# Design review: a minibinder for a Levilactobacillus DUF4352 protein

The target was a DUF4352 domain-containing protein from Levilactobacillus, possibly a single domain of it. Its site combined strands, loops and short helical stretches, with aromatic and aliphatic side chains set among charged ones.

Target sequence: MGGWRYHQVNAHIPQHPVEERFFQQQRWVEGRTVRFKIQQVKQRIRADVVAVTIHLFIEQKQPAHYGLKAGNFNLVENAWLNVPYMISNPASSMRHPSGKVFTDREKAAKGIKDAWLTFTVPKISYEQRLQPVRFSFLVPEQPQQFIKYSLYLPQSP

Starting binder: MSEEQRRRIARVVEAARRFEASAESVRRLIDRLYDASGSPRLAYQVLDVFELVKEAGGDFERYRGRLARMLEELAEQARDREAFIEAIEDYVGG

The two are predicted to dock like this:
Amino acid sequence: MGGWRYHQVNAHIPQHPVEERFFQQQRWVEGRTVRFKIQQVKQRIRADVVAVTIHLFIEQKQPAHYGLKAGNFNLVENAWLNVPYMISNPASSMRHPSGKVFTDREKAAKGIKDAWLTFTVPKISYEQRLQPVRFSFLVPEQPQQFIKYSLYLPQSP
Amino acid sequence: MSEEQRRRIARVVEAARRFEASAESVRRLIDRLYDASGSPRLAYQVLDVFELVKEAGGDFERYRGRLARMLEELAEQARDREAFIEAIEDYVGG
Repeated sequence: MGGWRYHQVNAHIPQHPVEERFFQQQRWVEGRTVRFKIQQVKQRIRADVVAVTIHLFIEQKQPAHYGLKAGNFNLVENAWLNVPYMISNPASSMRHPSGKVFTDREKAAKGIKDAWLTFTVPKISYEQRLQPVRFSFLVPEQPQQFIKYSLYLPQSP
Repeated sequence: MSEEQRRRIARVVEAARRFEASAESVRRLIDRLYDASGSPRLAYQVLDVFELVKEAGGDFERYRGRLARMLEELAEQARDREAFIEAIEDYVGG
């Protein structure tokens, strides 16, 4: 009677309509369609910006659709930083350790990709943040359904 | 973005304070935002903004301008800005 039924009723009350799961650096996250690991987060202050660089290992376990309709396959565009009360842009590029940009063919290839993503945040917004900055990545679970995986970033570079 | 579009977005932010989402309304919104934008990220970032509206609580007037600017920035990235704005208007309007 108790836990399952009670939990089901409470779970259907919409408080946070998007499922968000927090994860740990340096451990693989096993989503249904994609698995990934954030190995390292670097933060560098430069003039009027903070550059946030994220070392990502990622593998598609099966064809992943990053849209509610078929055809959106852009892994990079589905990762962003959450800076409270501002919108950060997605990473400008996904780069190999050599610094060369991944091509679309390389992004689609089988196997584990070793990549660096770079984000830029206005320094003022970073310094005035009311909550920790959070990296988020959407992973498709089923058609028309995503899980937002999130990692809080260290407070200082 | 036109002045008229900015005023519509400001009204959306105000209406979002009182709107209670359902699972069905959220799914419909995500579908429409993806159709308008081509990006599930943009759709999910809109949901983040609506959550921030609720979390602002008594500080809403302090953050109103930033919340509106966030939705403006997301709409500016959409392939079809007008359809994007219509989707969020319909969502908060029930």

Structures and binding effects alike came from computation, so they are plausible estimates and not measurements. Each design was made from the best so far, called the current lead, and its mutations were carried forward only if predicted binding improved.

## Helix 2 and the polar contacts of helices 3 and 4

The first design made D31R in helix 2, where the binder's Asp31 grazed target Leu68. Predicted affinity was neither raised nor lowered appreciably. Arg31 found no lasting partner, and the binder's Glu51 lost its contacts with target His16 at no apparent cost.

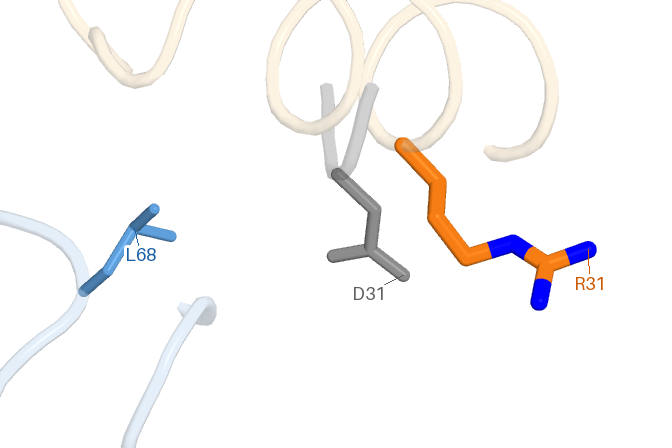
D31R near target Leu68, with the old side chain in gray, the new one in orange and the target in blue. Here and below, any dashes link polar atoms that lie close in one sampled model; only those that persist from model to model count as bonds in the text.

R41M and E51R changed helix 3. Arg41 had hydrogen-bonded to the backbone of target Glu77 and lain against Trp80 and Pro90, while Glu51 had hydrogen-bonded to target His16. With both mutations made, binding was expected to be far poorer. Met41 touched target Trp80, Asn89 and Pro90 but lacked the hydrogen bond, and Arg51 sat near target Arg134. The missing bond, charge repulsion or both could have been responsible.

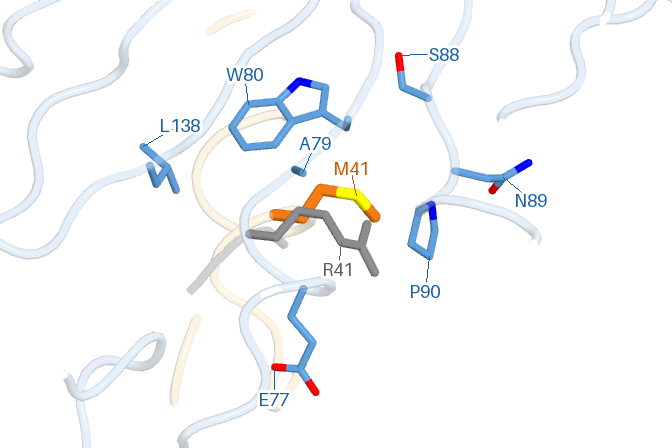
R41M among target Glu77, Trp80, Asn89 and Pro90.

F19K replaced a binder loop residue with no stable target contact, and Q77R a helix 4 glutamine that brushed target Ile87. This variant's affinity was estimated to be higher, and it became the current lead. Arg77 hydrogen-bonded to target Asn89, while Lys19 stayed unengaged. The binder's Ala21 also met target Pro17, and its Glu51 formed a salt bridge with target Arg134. Arginine's longer reach was a plausible cause, though neither mutation was tried alone.

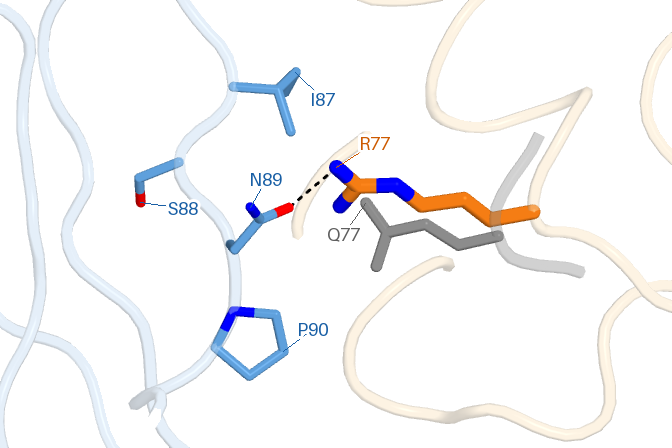
Q77R beside target Ile87, Ser88, Asn89 and Pro90.

## The target's strands and the Tyr85 loop

D48L came with R66K. The binder's Asp48 had hydrogen-bonded to target Trp80 and Asn82 and formed salt bridges with Arg134 and Lys148; its Arg66 had rested on target Tyr85. The variant was predicted to be a far worse binder than the current lead. It could not be placed reliably on the target, so its contacts were unknown. Leucine, however, could have supplied none of aspartate's polar bonds.

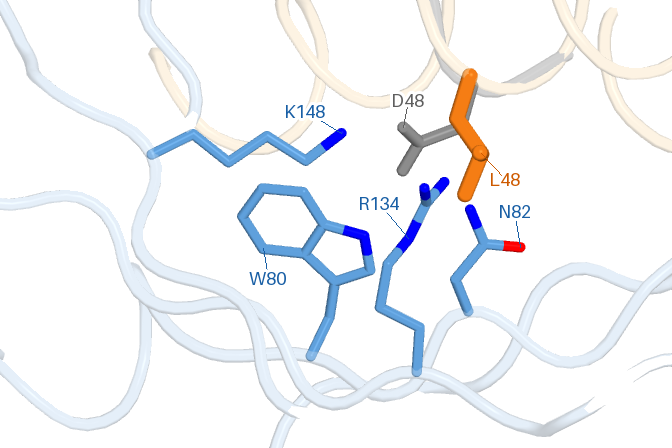
D48L laid onto the earlier design's pose, with target Trp80, Asn82, Arg134 and Lys148.

The next design combined V26Y, at a valine touching target Pro17, with D48W, at the same bonded aspartate. Modelled binding was diminished. Tyr26 kept the proline contact, and Trp48 lay against target Asn82, Val83 and Pro84. The binder's Ala21 contact and Glu51 salt bridge disappeared. The new packing probably failed to repay the lost polar bonds.

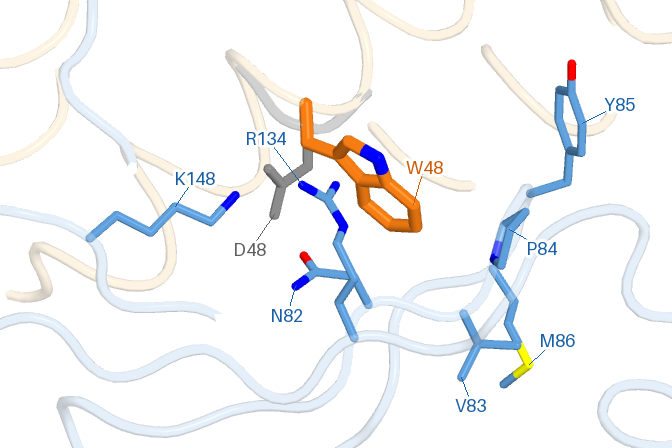
D48W with target Asn82, Val83, Pro84, Arg134 and Lys148.

V49Y and R66W placed aromatics where Val49 had skimmed target Ile87 and Arg66 had met target Tyr85. The computed outcome was a large decline in binding. Tyr49 hydrogen-bonded to the backbone of target Met86, and Trp66 stayed on Tyr85. However, the binder's Tyr34, Tyr44 and Gln45 lost contact with target Gln144, Phe146 and Trp80, respectively, suggesting that the added bulk disturbed the wider fit.

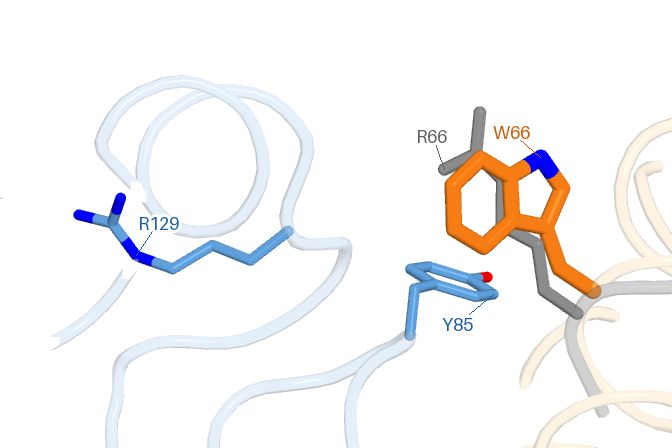
R66W near target Tyr85 and Arg129.

P40M altered a proline lying against target Leu138 and Phe146, and E51H the glutamate paired with target Arg134. Relative to the current lead, predicted affinity was lowered. Met40 kept both hydrophobic partners, His51 only grazed target His16, and the binder's Tyr34 left target Gln144. Removing a negative charge near Arg134 may have mattered, but the two mutations were not separated.

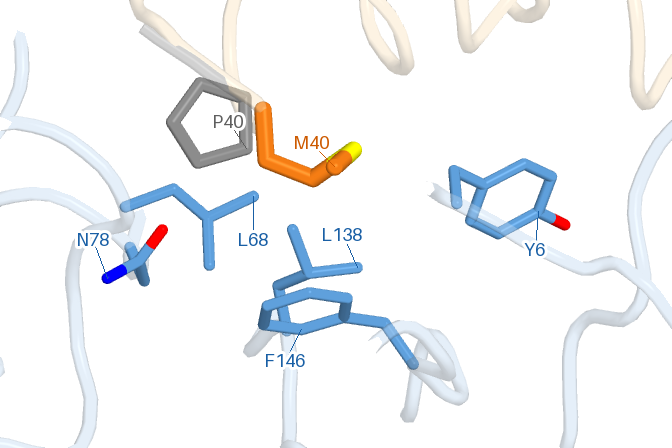
P40M with target Leu68, Asn78, Leu138 and Phe146.

## The rim of the interface

D31E lengthened a binder aspartate that had no consistent target contact in the current lead. Binding was expected to be comparable, and the mutation was not kept. Glu31 likewise found no partner, in keeping with that result.

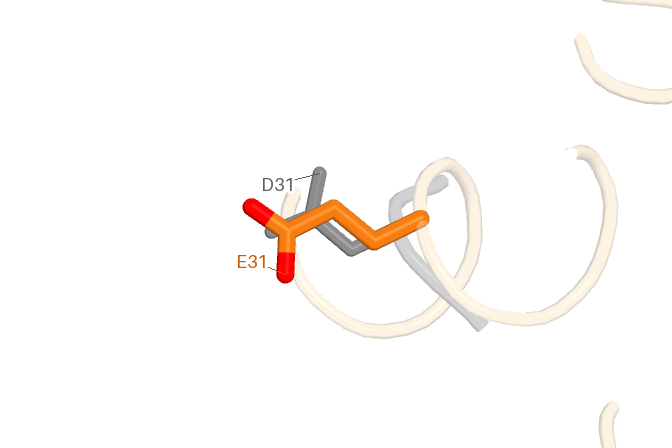
D31E, with no target residue close enough to be drawn.

E55D and E73M replaced binder glutamates that lightly touched target Gln131 and Ile87, respectively. Affinity was estimated to be close to that of the current lead, which stayed in place. Asp55 hydrogen-bonded to Gln131, while Met73 made no lasting contact. The changes may have been minor or may have offset each other.

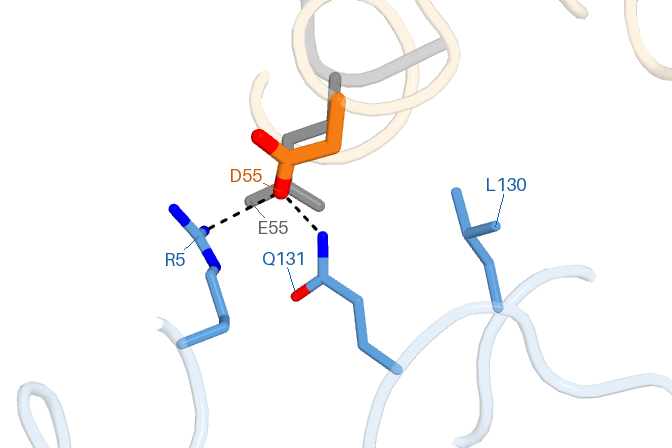
E55D near target Arg5, Leu130 and Gln131.

## Across the site, from target Ile87 to Leu68

V49I enlarged the valine at the edge of target Ile87, and M70N replaced a methionine spanning target Tyr85, Met86 and Ile87. The variant was modelled as a worse binder than the current lead. Ile49 settled against Ile87, and Asn70 touched Met86 and hydrogen-bonded to the Tyr85 backbone, but the binder's Leu74 lost Ile87. This greasy target loop seemed to prefer broad nonpolar cover to an extra hydrogen bond.

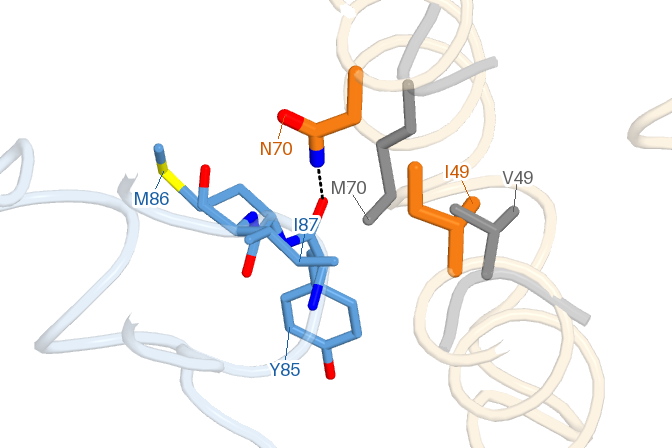
M70N and V49I beside target Tyr85, Met86 and Ile87.

Y34L and D48E were examined together. Tyr34 had lain against target Leu68 and Gln144, and Asp48 had bonded to target Trp80, Asn82, Arg134 and Lys148. Predicted binding was greatly diminished. Leu34 made no stable contact, and Glu48 kept only the Lys148 salt bridge. The binder shifted, forming new contacts with target Gln144 and Tyr66 but losing others with Pro17, Val18 and Trp80. Charge alone may have been insufficient at position 48, although losing the tyrosine could also explain the result.

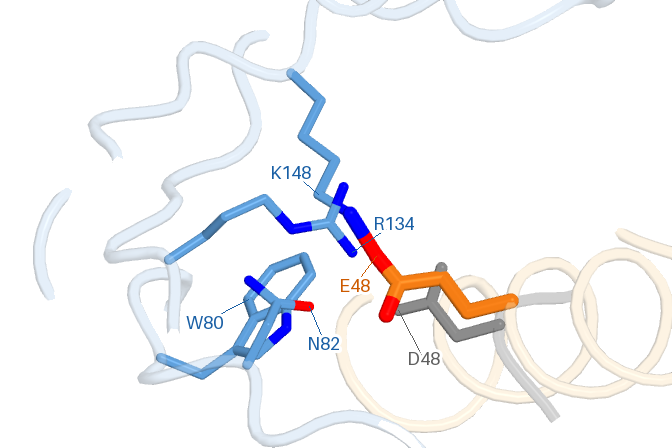
D48E among target Trp80, Asn82, Arg134 and Lys148.

P40L and Y63L changed the proline on target Leu138 and Phe146 and a helix 4 tyrosine on target Tyr85. The computed outcome was an improvement in binding, and both mutations entered the current lead. Leu40 kept the proline's partners and added target Leu68, while Leu63 stayed on Tyr85. The binder's Tyr34 and Tyr44 lost target Gln144 and Phe146, respectively. Leucine may have filled the hydrophobic patch better than proline or the earlier methionine, though Y63L could have contributed.

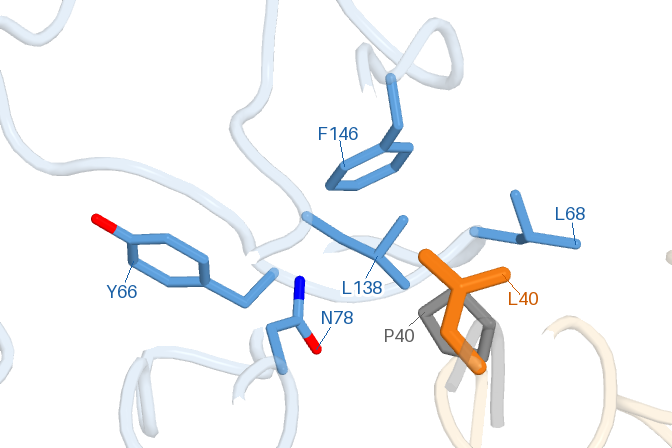
P40L with target Tyr66, Leu68, Leu138 and Phe146.

## The flanks of the site

D31E was tried again on this new background, where Asp31 brushed target Leu68. Predicted affinity was raised, and the mutation was carried forward. Glu31 also only brushed Leu68, so the contacts did not explain the gain. Its earlier neutral result suggested dependence on the surrounding sequence, or variability in the prediction.

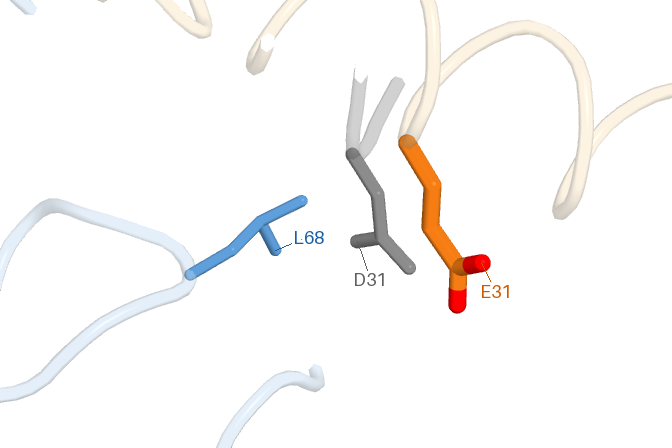
D31E beside target Leu68.

A21R changed a binder loop alanine that by then had no regular target contact, and I30M an isoleucine that skimmed target Leu68. With these made, binding was expected to be poorer. Neither new side chain engaged the target, and the binder's Tyr34 lost target Gly67, so the cost may have been indirect.

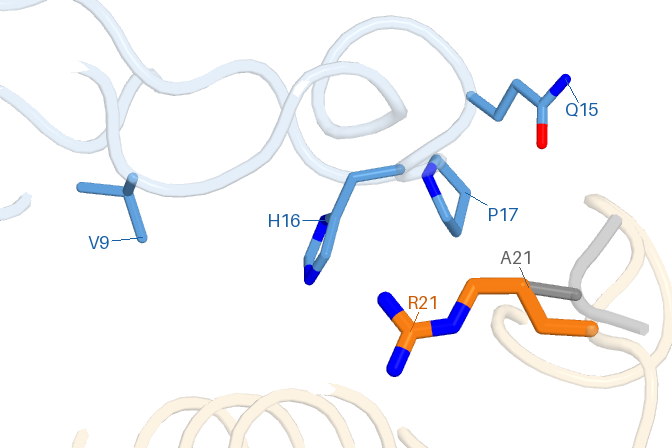
A21R near target Val9, Gln15, His16 and Pro17.

E51D shortened the glutamate that paired with target Arg134 while lying near the like-charged target Glu20; L63V shortened a leucine grazing target Leu130. Affinity was estimated to be close to the current lead's, and neither mutation was kept. Asp51 lost the salt bridge and only brushed target His16, while Val63 met target Tyr85. The bridge appeared dispensable here, perhaps offset by reduced repulsion or the new packing.

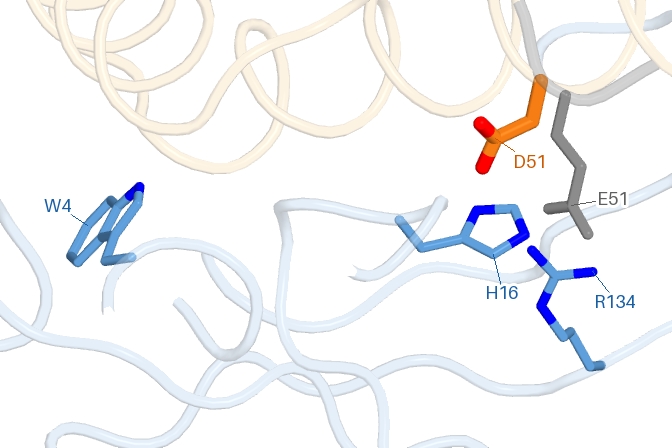
E51D with target Trp4, His16 and Arg134.

## The whole interface

The best design carried F19K, D31E, P40L, Y63L and Q77R. It was predicted to bind far better than the starting binder, with a confidently modelled interface.

Final binder: MSEEQRRRIARVVEAARRKEASAESVRRLIERLYDASGSLRLAYQVLDVFELVKEAGGDFERLRGRLARMLEELAERARDREAFIEAIEDYVGG

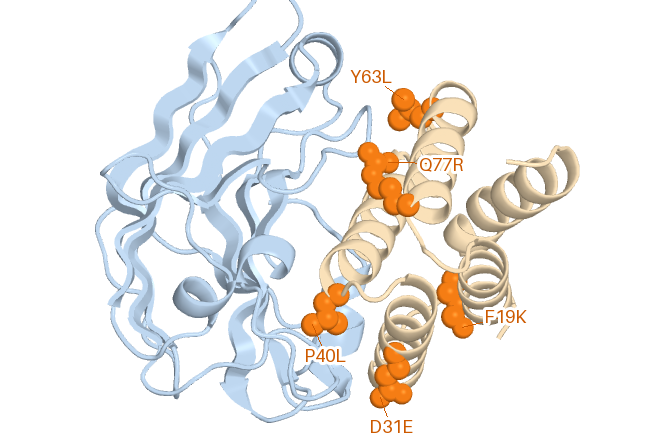
The final complex, with the target in pale blue, the binder in pale orange and side chains that differ from the start as orange spheres.

The predictions favored a binder centred on helix 3. Its Asp48 bonded to target Trp80 and Lys148, and its Arg41 to target Glu77. Every design replacing either fared worse, though always alongside a second mutation. Around them, the favored binder side chains were leucine at 40 against target Leu68, Leu138 and Phe146, Tyr44 and Leu47 against target Val18, and Tyr34 against target Gly67 and Leu68.

On helix 4, the predictions favored nonpolar Met70 and Leu74 over the target's Tyr85 to Ile87 loop, with Arg77 reaching target Asn89. Binder position 63 accepted smaller aliphatic residues, position 51 accepted either acid, and glutamate at 31 helped in one background. The changes to avoid, all inferred from paired mutations, were replacing Asp48 even with glutamate, removing the acid at 51, adding large aromatics at 49 and 66, and shortening the side chain at 34 or 70.